The target is a poly(hydroxyalkanoate) granule-associated protein from an Actinomycetes bacterium. Its binding site is an extended, mostly helical surface that mixes hydrophobic and charged side chains.

Target sequence: MFEAIKYFSVFAFNAADKMEETAHEIAEKRRERMEAFRKQQKEMAERMREKFEEQRSEVSGKAREQILQVLAETGVATKSEVDELKTMISELSVKVDLLAATAKKK

The starting design was a three-helix minibinder of 94 residues: SDEGLTDEERAVIGMVFVLGAIKRVMVLIRQISRLLDGPSPLSNAIAADRVAEAIEVIEFGLGQERGITPDEARTLRRARRVLQRLQREMRAAS

In silico complex, binder last:
């Protein structure tokens, strides 16, 4: 297990020896990752739409209440992740400041 | 039409999309930060690619007008500004 993770890390870094030769390929793989992300979001939205339609075909107020509870929990999770992202942005900004300062030194 | 989805239901779907974008951006920023800690021609090129992807994911999240909160939008816009600034620095250093 540990060796497989190590191999993936080394493989990712060694792929750069091909990077000057395959700039097109890098851009195409990024497009593929974005398409996969969008597809995952679409599939999640389709599952949510199916749930909403099932709840409407059932004559039940409980279903709507359950959706609102999930929304409230999702909002709490989203706030926690926004707070973490704010910290990560601040840390990255410091690294960018250092890069900018180094570039100005001759 | 969206076959009778309420505005509330559309907002929930948008919130899920924003959460997915935030999670993906966090993954990408971790990768970028690690690559910047060990700079090489390879790691810089991979980091630049990840920066471009992160900006695209941010734009996807900002497009979710019905599910995004003002704080989420503000945070994603700040992330985009920092990443665009990083992108410029990496181009200037190459």

All structures and changes in binding described here were predicted computationally, and none was confirmed by experiment.

The first mutant was A45V/E89D, and all told it was predicted to bind no differently from the starting design. On binder helix 2, valine lay against target M19 just as alanine had. On helix 3, E89 had rested on target A100, while the shorter aspartate only grazed A100 and V96. Neither substitution was kept.

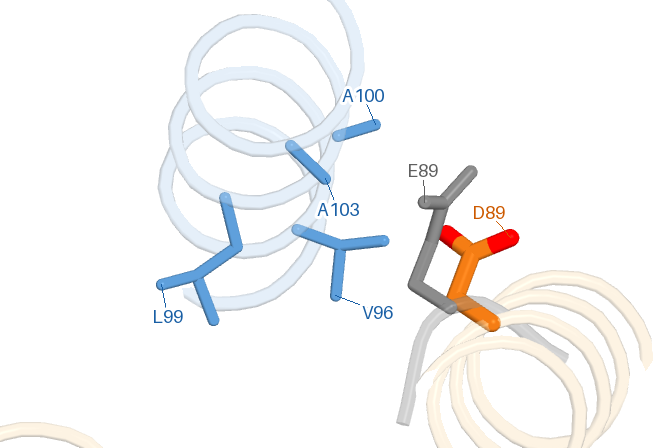
E89D near target V96, L99, A100 and A103, with the old side chain gray, the new one orange and target residues blue. Only one of the repeated predictions is pictured each time, with dashes for its possible hydrogen bonds; the text goes by what most predictions agree on, which may be fewer bonds.

Judged against the starting design, L42R conferred no change in modelled binding. This helix 2 leucine had touched target A16, and the arginine merely brushed target T22, finding no partner for its charge. Leucine stayed.

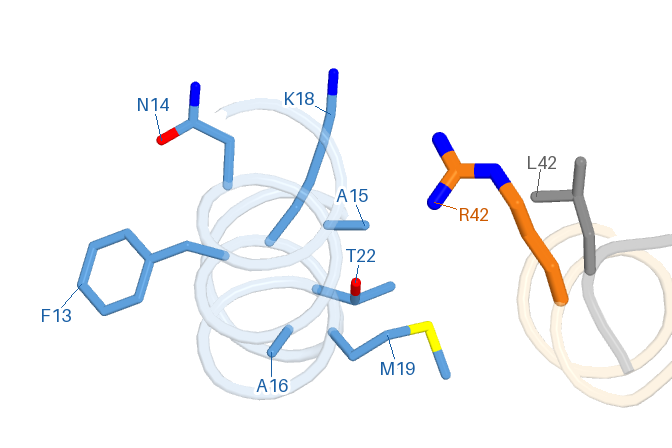
L42R with target A16, K18, M19 and T22.

The G20N mutant probably bound better, going by the prediction. Glycine, on helix 1, had scarcely reached target F37 and Q41, whereas asparagine packed against Q41 and hydrogen-bonded to it. I infer that a side chain here filled unused space. Contacts also shifted elsewhere, with binder V16 gaining target M48. G20N was carried forward.

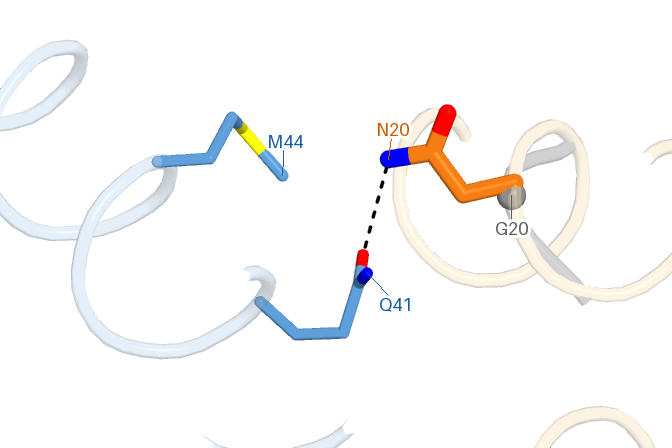
G20N beside target Q41 and M44.

The likely effect of I29V, as computed, was binding neither stronger nor weaker than that of the best design so far. Despite being smaller, valine kept this helix 1 position against target M88 and also touched I89. Either branched side chain seemed adequate, and isoleucine remained.

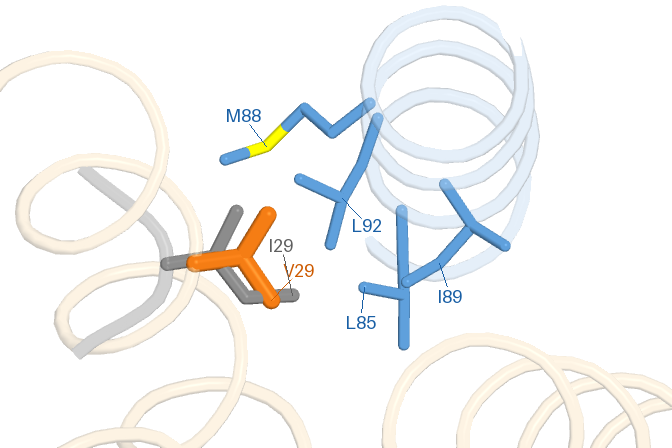
I29V among target L85, M88, I89 and L92.

In the model, R24K looked like neither a better nor a worse binder than the G20N design. Arginine, on helix 1, had lain against target F37 and close to the like charge of target R33. Lysine kept the F37 contact and avoided R33, so easing that repulsion was apparently not enough. It was not adopted.

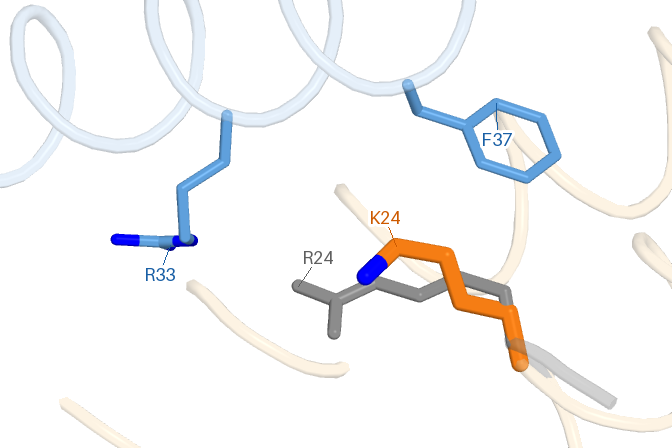
R24K beside target R33 and F37.

R24Y yielded a binder predicted to grip the target more firmly than the best design so far. Tyrosine removed the positive charge near target R33 and extended the packing from target F37 to F11, F13 and M34. Since lysine had escaped the repulsion without benefit, the gain plausibly came from seating a ring in this aromatic and methionine cluster. R24Y joined G20N.

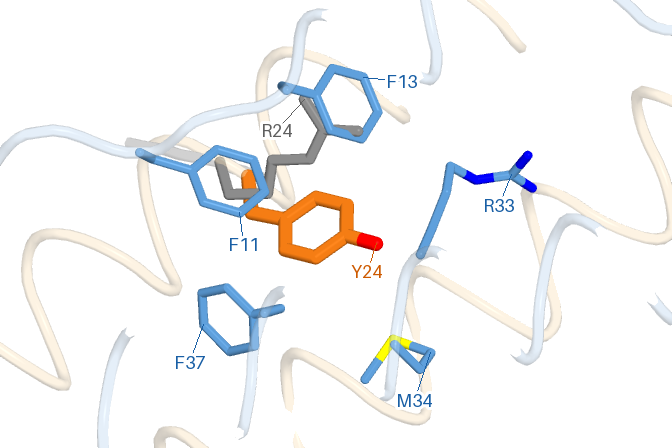
R24Y with target F11, F13, R33, M34 and F37.

All told, V57E was predicted to bind more weakly than G20N/R24Y. The helix 2 valine had sat on target M34, but glutamate made only glancing contact with M34 and F37. A carboxylate is costly to desolvate and probably suited this greasy patch poorly. Valine was retained.

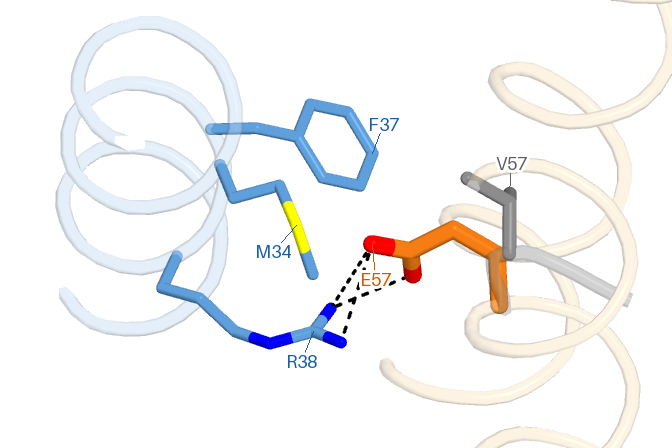
V57E near target M34, F37 and R38.

Judged against the best design so far, Y24W conferred diminished binding in the prediction. Where tyrosine had engaged target F11, F13, M34 and F37, tryptophan held no consistent contact at all. Being aromatic was evidently insufficient, and the larger indole may not have fitted the cluster. Tyrosine stayed.

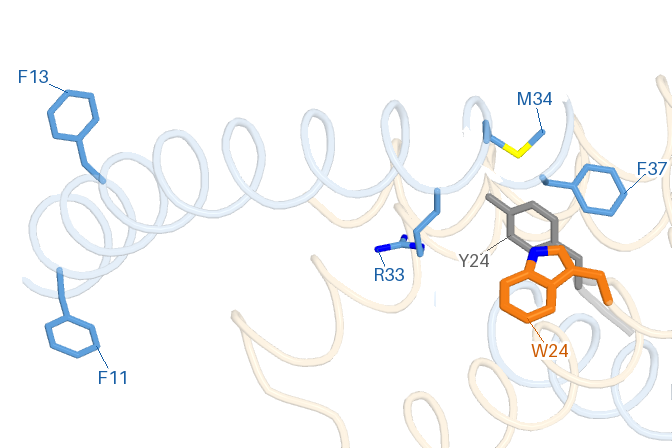
Y24W with target F11, F13, R33, M34 and F37.

The L19I mutant probably bound about as well as G20N/R24Y, according to the model. Leucine on helix 1 had touched target T78 and E81, and its isomer touched A77 and E81. This looked like an even trade of nonpolar contacts, and it was not carried forward.

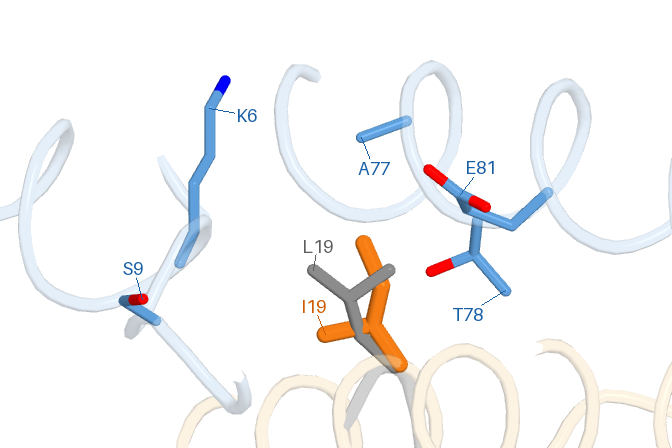
L19I beside target A77, T78 and E81.

The expected effect of L19N was that binding became neither stronger nor weaker. Asparagine gave up leucine's contact with target E81 but stayed against T78 and hydrogen-bonded to it. That bond may have offset the lost packing at a position with polar neighbours. Leucine again remained.

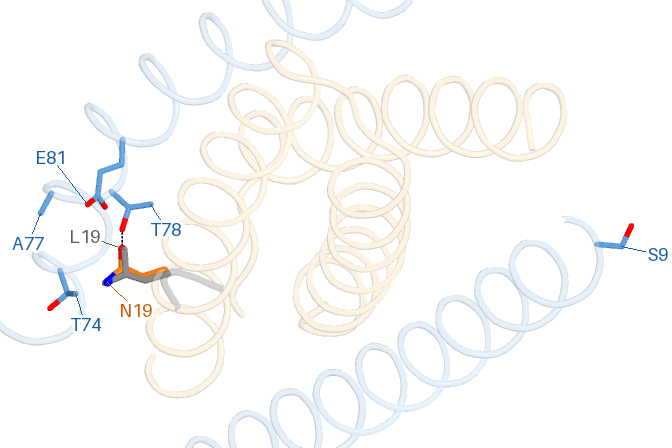
L19N beside target T74, A77, T78 and E81.

As modelled, E53F looked like a worse binder than the best design so far. The helix 2 glutamate had formed a salt bridge with target R33 while lying along R30 and M34. Phenylalanine packed against target R33, M34 and F37 but could not pair with the charge. The new packing apparently did not repay the lost salt bridge, and the substitution was dropped.

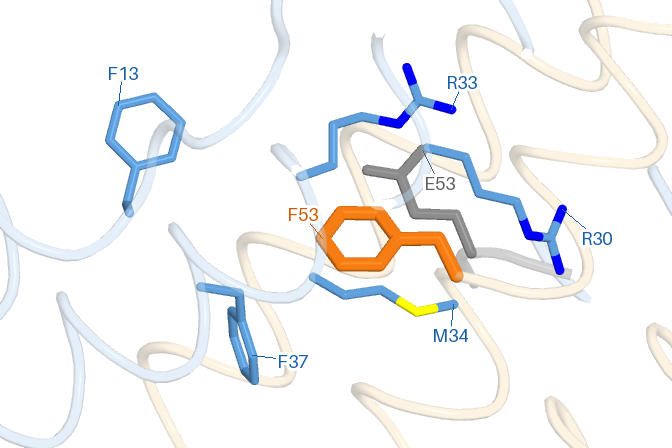
E53F with target R30, R33, M34 and F37.

N20I/S33L yielded a binder computed to grip the target just as firmly as G20N/R24Y. Isoleucine lost the hydrogen bond to target Q41 but packed against F37, Q41 and M44. Further along helix 1, leucine exchanged a backbone hydrogen bond with target K95 for packing against E91, L92 and K95. Filling position 20 may matter more than its hydrogen bond, although the two substitutions could have masked each other. Neither was kept.

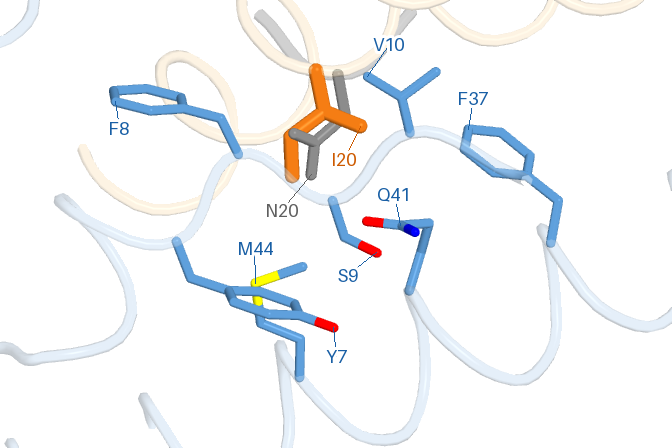
N20I near target F8, F37, Q41 and M44.

All told, M26R/L42R was predicted to bind more strongly than the best design so far. On helix 1, R26 preserved methionine's packing against target E81, E84, L85 and M88 and added a salt bridge to E81. Arginine suits such a mixed surface, having a nonpolar stem and a charged tip. Binder L42, by now lying against target E21, T22 and A23, gave way to an arginine that paired with E21.

L42R alone had been neutral, which makes it tempting to credit M26R. However, that was in an earlier design where R42 made no salt bridge, so the contributions cannot be cleanly separated. Both substitutions were carried forward.

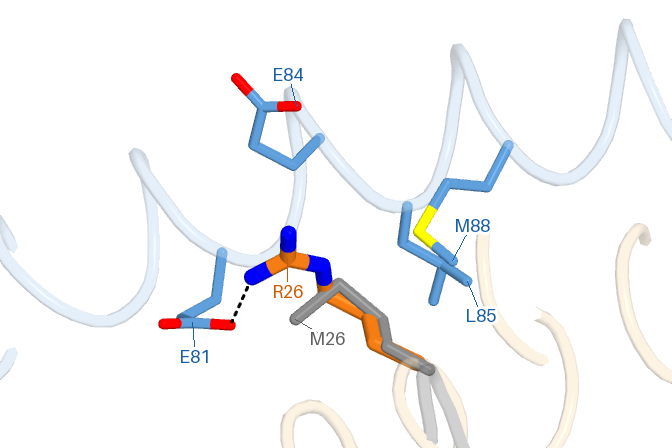
M26R among target E81, E84, L85 and M88.

Judged against this updated design, V16I conferred no change in predicted binding. Valine and isoleucine on helix 1 both lay against target M44 and M48, and the extra carbon found no new partner. Valine was retained.

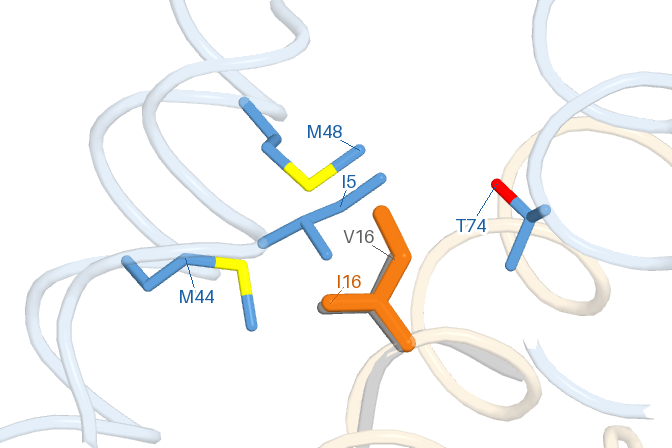
V16I beside target M44 and M48.

The E9K/R50L mutant probably bound far worse than the best design so far, going by the calculation. E9 on helix 1 had formed a salt bridge with target R56 and touched F52 and I67, whereas lysine kept only F52. On helix 2, replacing R50 removed a like charge near target R33, though leucine hardly reached that residue. The charge reversal beside R56 is a plausible cause, but neither substitution was tested alone. Both were discarded.

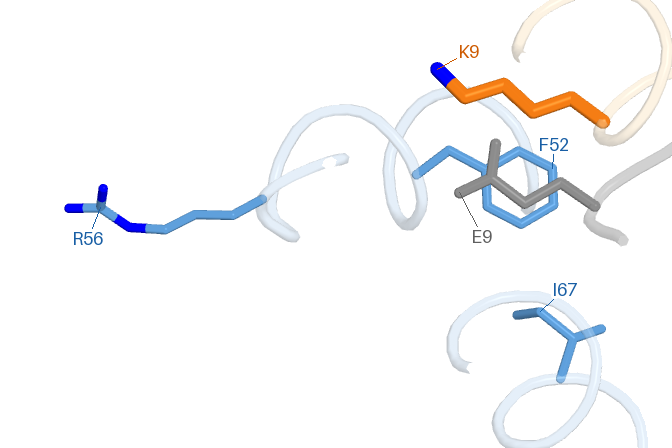
E9K with target F52, R56 and I67.

The likely effect of T75L, as predicted, was weaker binding. Threonine on helix 3 had contacted target V82 and L85, and leucine kept these while adding K86 and I89, so the local contacts do not explain the result. Binder E9, V12 and M15 lost packing against target I67, M48 and L71, respectively. The extra bulk may have shifted the interface, although similar losses occurred in neutral mutants. Threonine stayed.

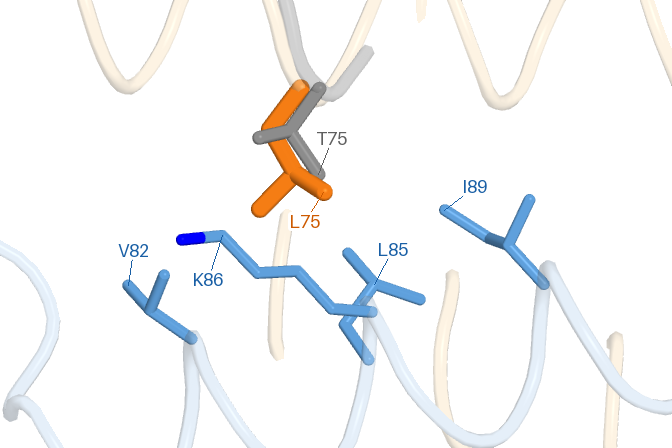
T75L among target V82, L85, K86 and I89.

The best design overall was G20N/R24Y/M26R/L42R. It was predicted to bind far better than the starting design, and its interface was modelled with confidence.

Its sequence: SDEGLTDEERAVIGMVFVLNAIKYVRVLIRQISRLLDGPSPRSNAIAADRVAEAIEVIEFGLGQERGITPDEARTLRRARRVLQRLQREMRAAS

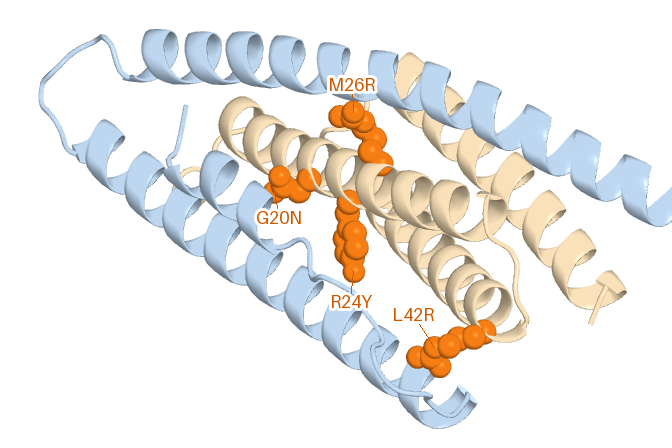
The whole final complex, with the target pale blue, the binder pale orange and the side chains of G20N/R24Y/M26R/L42R as orange spheres.

The predictions favored a binder whose first helix presents a hydrophobic face, with V12, I13, M15, V16 and F17 covering the target surface around M44, M48, F52 and L71. They also favored a side chain at binder position 20 that reaches target Q41, as asparagine did, and a tyrosine at 24 against target F8, F11, M34 and F37. Arginines at binder 26 and 42, facing target E81 and E21, were favored as a pair.

Around that core, the modelled interface relied on complementary charge. Binder E8 and E9 met target R64 and R56, and binder D49, E53 and E56 met the basic patch of target R30 and R33. Helix 3 laid the modest side chains of T75, A79 and V82 along the target's V82 to S93 stretch, flanked by salt bridges from binder D71 and R85 to target K86 and D97. Many of these positions were never varied, so their importance rests on the modelled contacts alone.

Binder positions 16, 19 and 29 tolerated the substitutions tried without predicted gain. The predictions argued against tryptophan at 24, an acid at hydrophobic position 57, phenylalanine in place of the salt-bridging E53, leucine at 75 and, most strongly, the E9K/R50L combination. On the whole they favored side chains matched to their surroundings in size and charge over added hydrophobic bulk.